Side-chain substitutions in a minibinder against an actinomycete protein

The target was an NAD(P)-binding domain-containing protein from Actinomycetes.

Target sequence: MGDVTDAVDVQHAAAGQDAAISAAVDLAVPAHDFFTSSSRALATGLAKAGVRRLVVVGVSSILPGASGAPLMDEPGFPDEYRSFCLGHAAGLDVLRACELDWVYVAPAGDFDHDGARTGRYRIAEHGDSASRIGYADFAIALLDEIEEPRRHHCTVSVE

Starting binder sequence: GESLSFKSSMIAISRNENGELTLNFEAIEFEVDEDDEEAEEFIESNDVEALLEAIEAGEMSREEIEEALAILFKILDFFLKRFFKKKAKQ

Predicted complex (target, then binder):
């Protein structure tokens, strides 16, 4: 795969494929620039490749918690993450304007890096900074949206 | 301060003639300082190089894709948290 911020590279990588999962990150690039550029490249490149379904690996921090405010606005959220989270939000805004069949799927809270695979997950009503999901169960949630798309043009908190 | 670079991209997925998923896995690119023992131990203990080789080797079953994605998310989570932990120290 070439450069995920280059629509031609995205088109070439997606050629002949049915769907895409984006876990795109580049920590060497300012987050706003990276996530807006990669989202535009995905929108254009996937469309040109004939790939409509896009599942985006998201962050819980930009999704609403119980109060309705994003989790990143809750007391105690680490300040060093804010620019990265705002970059994710800006990238999501680009996707909201595109015609791909996208869905933005994030943990409701955070990963449980010691969590055993259970084979289960549920769709949370909102983000919850105390919620935990194992990596394997999160992967199941993403693949379910690839194989049997149920949510479209929206954000999803999973736990 | 110390440097850490980490880059990941998209994963393209197709359904074969039998209705099974196949995956064209994106390569992960990263660079860690030689003296960052925690990152080096993480890379070895999670078989990161074996994951990258498996992606290049071809198609995977649904179960293999779940395992590969779980490892990918573990790697992403580690490097993101490591990056911002180092940034907070600077």
């Amino acid at each position: 795969m070439g450069d995920v911020t280059d629509a031609v590279d995205v088109q070439h990588a997606a050629a002949g494929q049915d769907a895409a999962i984006s876990a795109a990150v580049d920590l060497a690039v300012p987050a706003h620039d990276f996530f807006t550029s990669s989202s535009r490249a995905l929108a254009t490149g996937l469309a040109k490749a004939g790939v409509r379904r896009l599942v985006v690996v998201g962050v819980s921090s930009i999704l609403p918690g119980a109060s309705g405010a994003p989790l990143m606005d809750e007391p105690g959220f680490p300040d060093e993450y804010r620019s990265f989270c705002l970059g994710h939000a800006a990238g999501l805004d680009v996707l909201r304007a595109c015609e791909l069949d996208w869905v933005y799927v994030a943990p409701a809270g955070d990963f449980d890096h010691d969590g055993a695979r259970t084979g289960r997950y549920r769709i949370a009503e909102h983000g919850d900074s105390a919620s935990r999901i194992g990596y394997a169960d999160f992967a199941i949630a993403l693949l379910d949206e690839i194989e049997e798309p149920r949510r479209h043009h929206c954000t999803v908190s999973v736990e | 301060g110390e440097s850490l670079s980490f880059k990941s991209s998209m994963i393209a997925i197709s359904r074969n003639e039998n209705g099974e998923l196949t995956l064209n896995f994106e390569a992960i690119e990263f660079e860690v300082d030689e003296d960052d023992e925690e990152a080096e131990e993480f890379i070895e203990s999670n078989d990161v190089e074996a994951l990258l080789e498996a992606i290049e080797a071809g198609e995977m079953s649904r179960e293999e894709i779940e395992e590969a994605l779980a490892i990918l998310f573990k790697i992403l989570d580690f490097f993101l948290k490591r990056f911002f932990k180092k940034k907070a120290k600077q």

All structures, and all gains, losses and neutral effects described here, are computational estimates rather than measurements.

Computed against the starting binder, the first baseline, L69V/F83E was negative for binding. The binder's L69 had rested against target A139 and L143, whereas the shorter valine reached only A139. Glutamate at 83 still met target L27, but put a charge beside a hydrophobic side chain. The binder's F6 also lost its contact and backbone hydrogen bond with L27. Either substitution could have been responsible.

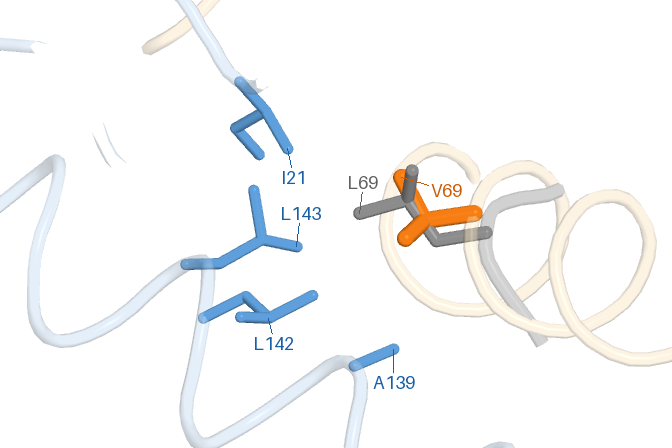
L69V is shown with target I21, A139, L142 and L143, with the old side chain gray, the new one orange and target residues blue. Only one of the repeated predictions is pictured each time, with dashes for its possible hydrogen bonds; a bond that most other predictions lack is treated as absent in the text.

For A70F/K81Y, the prediction was worse binding than the baseline. Phenylalanine at 70 touched the same target residues as alanine, Y135 and A136, so its bulk found no new partner. Tyrosine at binder position 81 gave up the lysine's salt bridge to target D110 and only grazed the target's own Y81. Crowding and the lost charge pair were both possible causes.

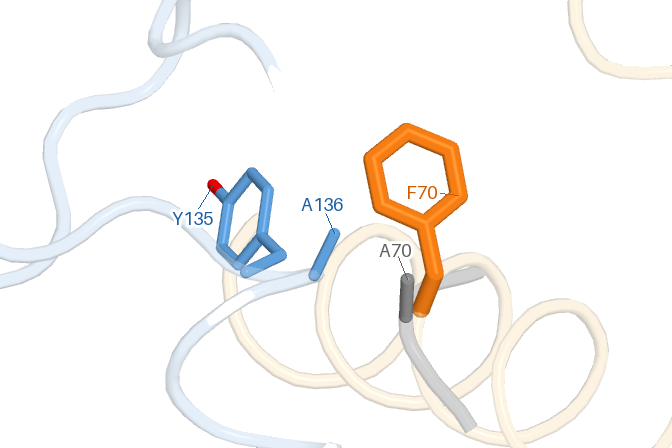
A70F is shown with target Y135 and A136.

What S8T/F73V did to predicted binding was essentially nothing. Threonine retained the hydroxyl of binder S8 and its hydrogen bonds to the backbone of target A23 and V25. The binder's F73 had lain among target V57, Y135, F138, A139 and L142. Valine kept Y135 and F138 and picked up F111, while binder S9 gained a backbone hydrogen bond to target A24. Such gains may have offset the missing ring.

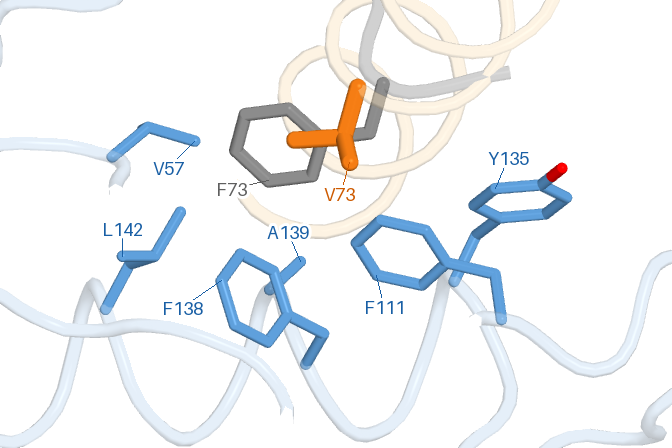
F73V is shown with target V57, F111, Y135, F138, A139 and L142.

A12T/L76F was predicted to be neutral for binding. Threonine at binder position 12 added a hydrogen bond to target Q17, but binder S14 lost its own bond to that residue, so one partner effectively replaced another. In the binder's third helix, L76 had only brushed target A23 and V25, and phenylalanine settled against A23 without any evident net benefit.

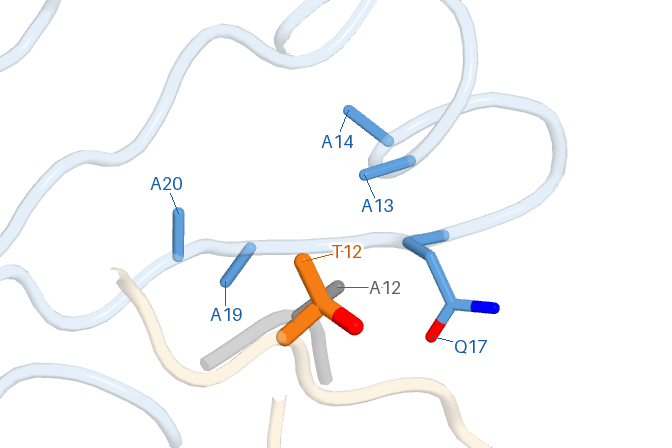
A12T is shown with target A13, A14, Q17, A19 and A20.

Compared with the baseline, E66Q/F83W came out flat for computed binding. Glutamine at 66 lost the salt bridge to target R117 and the contact with L143, though it stayed against I140. Tryptophan at 83 met target L27, as phenylalanine had. Unless the substitutions cancelled each other, the salt bridge contributed little, as is common for charge pairs that compete with water.

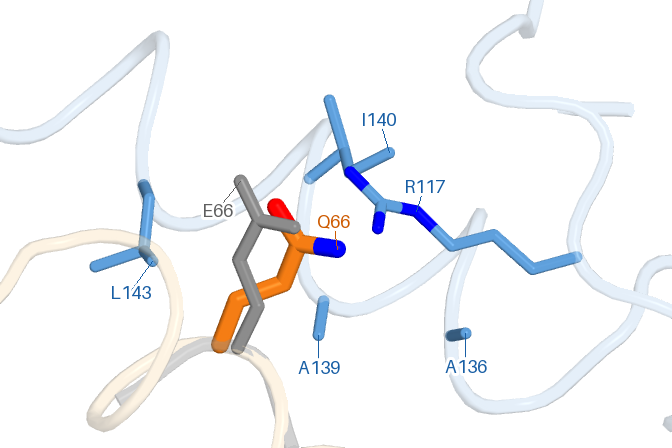
E66Q is shown with target R117, A136, A139, I140 and L143.

S8A alone was modelled as equivalent to the baseline. Removing the hydroxyl from the binder's first strand removed its hydrogen bonds to the backbone of target A23 and V25. The backbone-to-backbone bond with V25 survived, which suggested that strand pairing mattered more here than the side chain did.

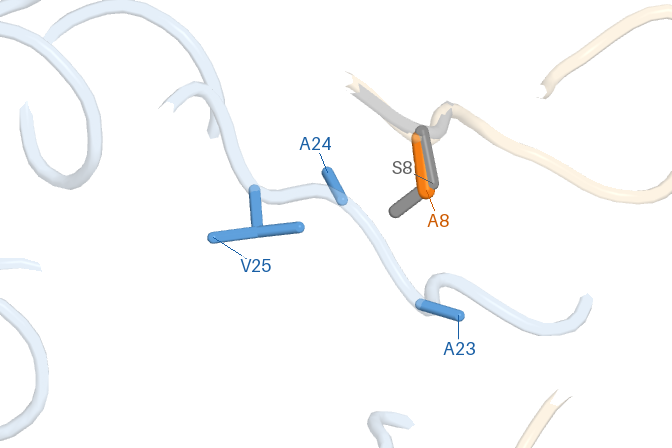
S8A is shown with target A23, A24 and V25.

The A12S/K81W variant left predicted binding much as it was. Serine at 12 lay against target Q17, like the alanine before it. Tryptophan at 81 lost the salt bridge to target D110, and binder D77 lost contact with target F111, both as in A70F/K81Y. Since these losses were tolerated here, suspicion for the earlier decline shifted toward A70F, although that substitution was never isolated.

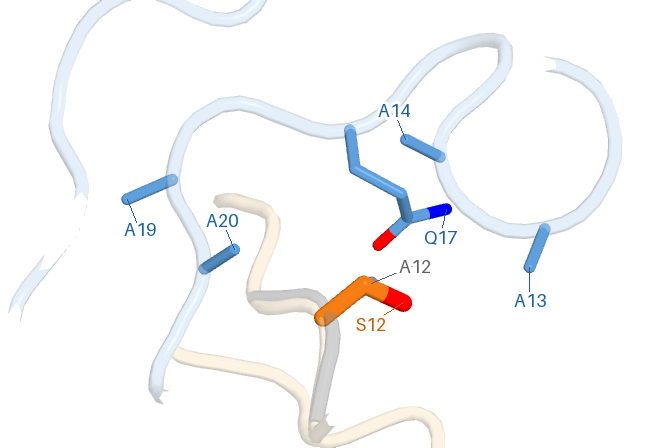
A12S is shown with target A13, A14, Q17, A19 and A20.

E26D/K87R was neutral for computed binding. Both substitutions preserved charge. Aspartate in the binder's loop stayed against target M1 and added a hydrogen bond to its backbone. The binder's K87 had only skimmed target S83, and arginine found no lasting partner. The starting sequence remained the baseline.

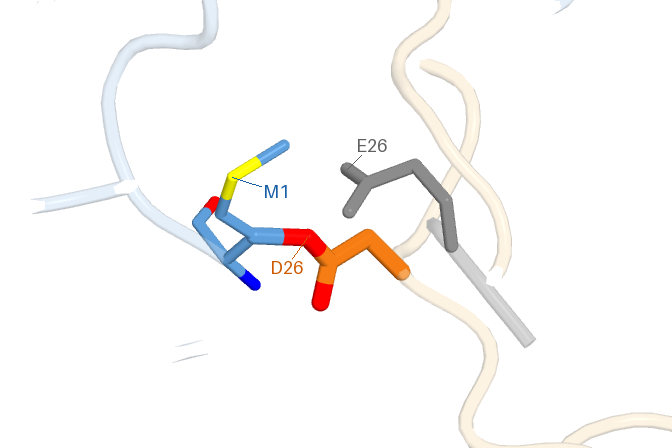
E26D is shown with target M1.

Computed against that baseline, I13V/A27S was positive for binding. Valine in the binder's second strand kept the backbone hydrogen bonds to target D18 and A19 and the contacts with I21 and I146, and it now also lay against A19. A smaller side chain that was still beta-branched, and thus suited to a strand, may have fitted more closely. Position 27 had no persistent target contact as either residue, though binder E26 next door gained a hydrogen bond to the backbone of target M1. The credit could not be divided, and both substitutions entered the new baseline.

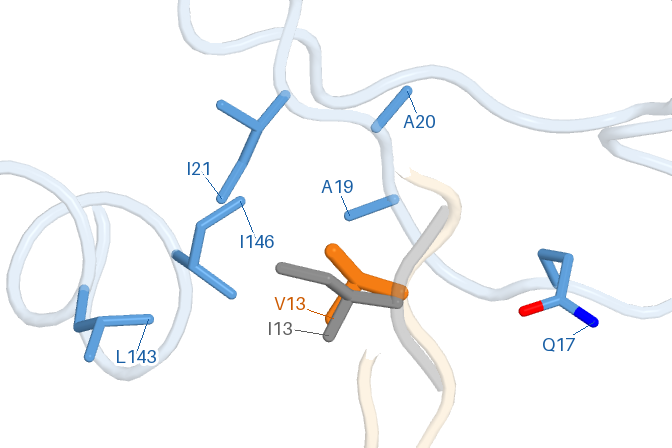
I13V is shown with target Q17, A19, A20, I21, L143 and I146.

With L23T, the prediction was worse than for the new baseline. Neither residue, in the binder's third strand, made a sustained contact with the target, but binder V13 lost its contact with target A19. Replacing leucine with a smaller, polar residue may have weakened the binder's internal support for that strand. Direct contacts did not explain the result.

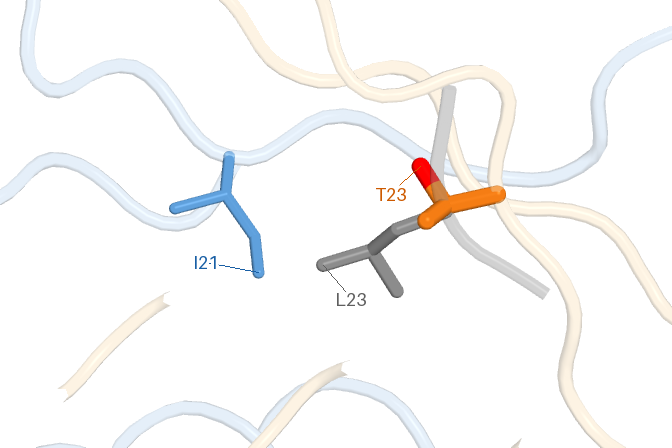
L23T is shown with target I21.

What I11V did to predicted binding was reduce it. The binder's I11 had both hydrogen-bonded to the backbone of target I21 and pressed its side chain against that residue. Valine, one carbon smaller, kept only the backbone bonding, and binder L76 also lost touch with target V25. Isoleucine's extra reach appeared to matter here.

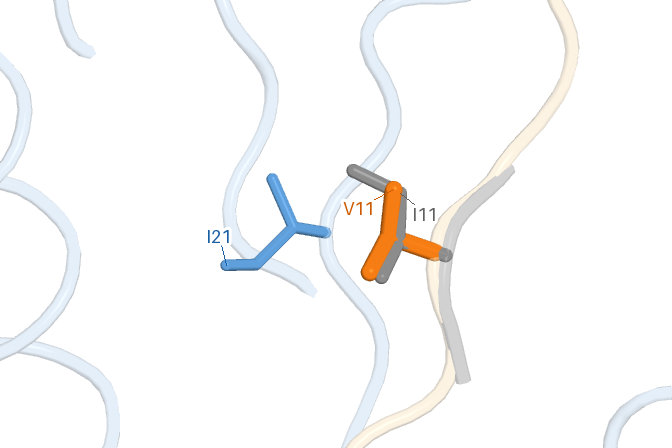
I11V is shown with target I21.

A12H/F73I was predicted to be unfavorable for binding. Histidine at 12 extended beyond target Q17 to A13 and A14, while binder M10 lost those same two partners and M1, as though displaced. Isoleucine at 73 kept most of the ring's partners, exchanging target A139 for F111. Because a design with valine at 73 and designs with small residues at 12 had been neutral, histidine was the likelier cause, though this remained an inference.

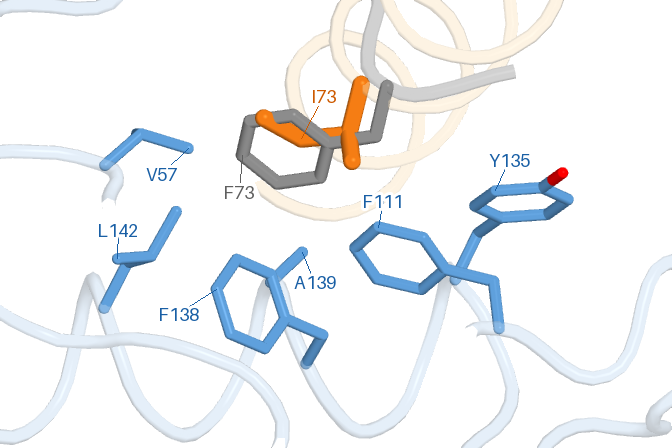
F73I is shown with target V57, F111, Y135, F138, A139 and L142.

Relative to the baseline, S8A/F83Y was computed to be negative for binding. Alanine again lost the side-chain hydrogen bonds to target A23 and V25, and tyrosine still lay against target L27. Elsewhere, binder V13 lost target I146 and binder L76 lost V25. S8A alone had been neutral, although on the earlier baseline, so the tyrosine hydroxyl was suspect. A preference for nonpolar character at 83 would also fit the decline with glutamate and the tolerance of tryptophan.

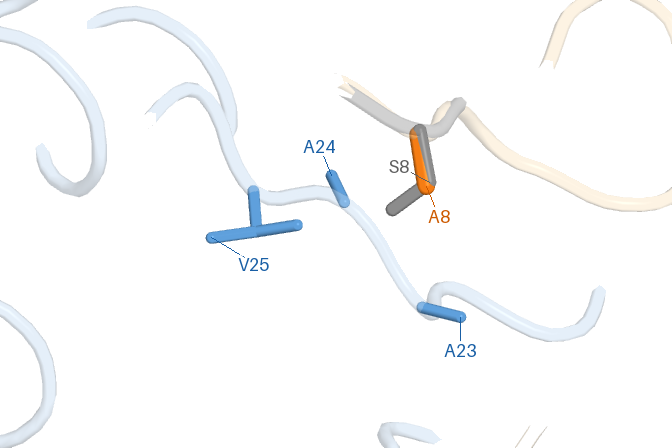
S8A is shown with target A23, A24 and V25.

E26F was modelled as worse than the baseline. Glutamate had touched target M1 and hydrogen-bonded to its backbone, whereas phenylalanine held no stable contact with the target. Binder N24 and F25 gained contacts with target Q17 and A13, respectively, but binder V13 and L76 lost theirs with I146 and V25. Together with the neutral aspartate design, this suggested that the loop position suited a polar residue better than an aromatic one.

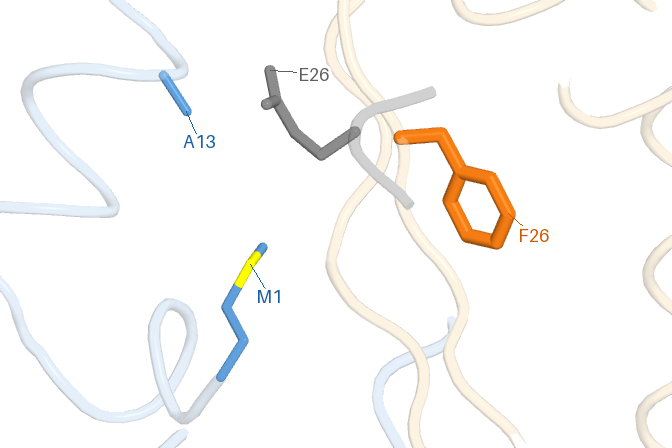
E26F is shown with target M1 and A13.

The T22A variant did essentially nothing to predicted binding. Neither threonine nor alanine at this position in the binder's third strand engaged the target, and no other contacts changed. Unlike its neighbor L23, T22 seemed to have little indirect role.

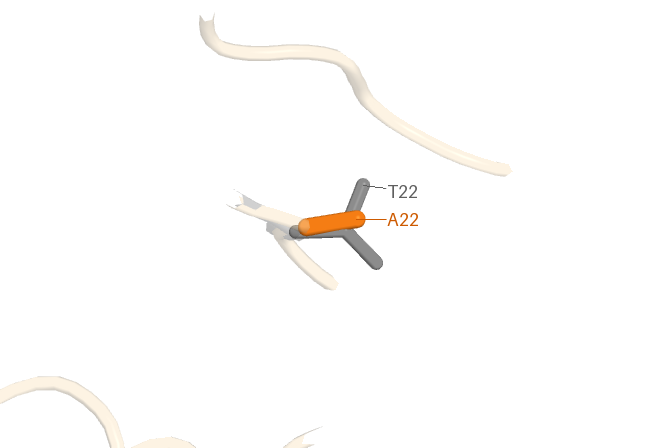
T22A is shown with no target residue close enough to be drawn.

R62P was predicted to be favorable for binding. Arginine, near the start of the binder's third helix, had touched target L143 and E147 and formed salt bridges with D144 and E147. Proline kept none of these, and binder M10 and E26 also lost interactions with target M1, so the contacts did not explain the gain. Proline is often well accommodated in the first turn of a helix and may have steadied this one. R62P was carried into the baseline.

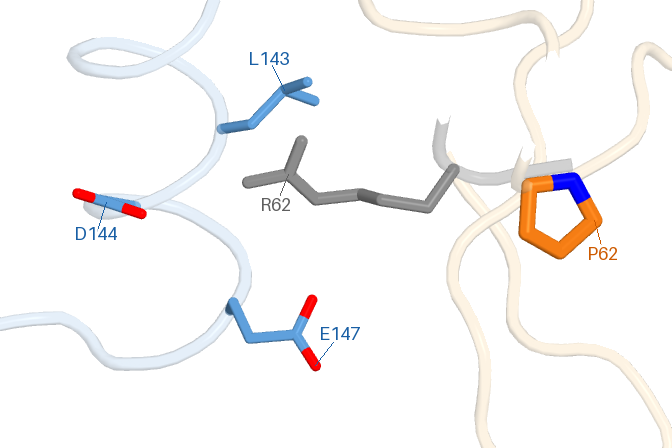
R62P is shown with target L143, D144 and E147.

Computed against this baseline, I11V/N16L was strongly negative for binding. Valine again lost the side-chain contact with target I21, while neither residue at 16 maintained a target contact. Binder S14 gained hydrogen bonds to target Q17, but binder R15 lost its salt bridge to E147, V13 lost A20, and L21 lost I146. The drop was larger than with I11V alone on the previous baseline, suggesting that leucine at 16 further disturbed the end of the strand.

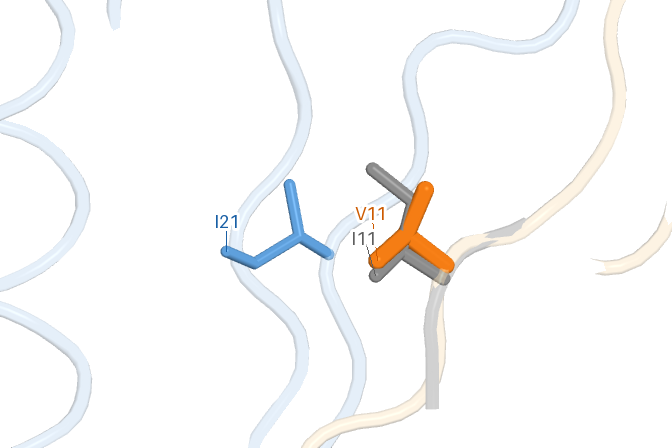
I11V is shown with target I21.

For V13L, the prediction was worse binding than the baseline. Leucine kept the backbone hydrogen bonds to target D18 and A19 and still touched A20 and I21, but lost the side-chain contacts with A19 and I146. The salt bridge from binder R15 to target E147 also disappeared. Leucine branches farther from the backbone than valine or isoleucine, both of which had reached I146, so shape probably mattered more than hydrophobicity alone.

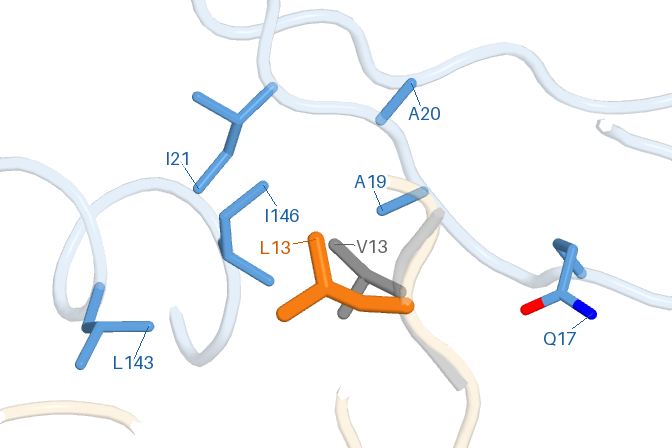
V13L is shown with target Q17, A19, A20, I21, L143 and I146.

The best design overall was I13V/A27S/R62P. It was predicted to bind far better than the starting binder, with a confidently modelled interface.

Final binder sequence: GESLSFKSSMIAVSRNENGELTLNFESIEFEVDEDDEEAEEFIESNDVEALLEAIEAGEMSPEEIEEALAILFKILDFFLKRFFKKKAKQ

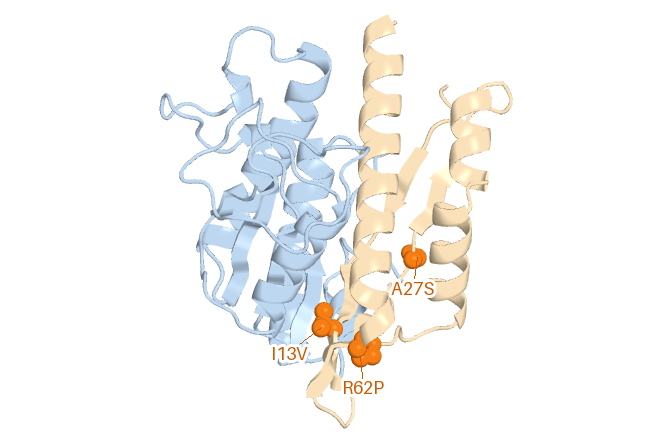
The whole final complex is shown with the target pale blue, the binder pale orange and the side chains that differ from the start as orange spheres.

For this target, the predictions favored a binder that combined strand pairing with a hydrophobic helix face. Binder positions 6, 8, 11 and 13 supplied backbone hydrogen bonds along target residues 18 to 27. Position 11 did best with isoleucine against target I21, and position 13 with a compact, beta-branched valine against A19, I21 and I146. The binder's M10 lay among target V10, A13, L42 and L46, and its R15 paired with E147, though neither was varied. Small residues were tolerated at 12, and an acidic one suited 26.

On the helix, binder I65, L69, A70 and F73 covered the target surface from Y135 to L143, while L76, L80, F83 and F84 extended the hydrophobic face to target V25, L27 and F84. The predictions were consistent with keeping leucine at 69, a small residue at 70, a hydrophobic one at 73 and a largely nonpolar aromatic at 83. The salt bridges from 66 and 81 appeared dispensable, and proline was favored over arginine at 62.

The predictions argued against shortening I11, placing leucine at 13, making L23 small and polar, or putting phenylalanine at 26. With less certainty, because they were tried only in pairs, they also disfavored histidine at 12, leucine at 16, valine at 69, phenylalanine at 70, and glutamate or tyrosine at 83.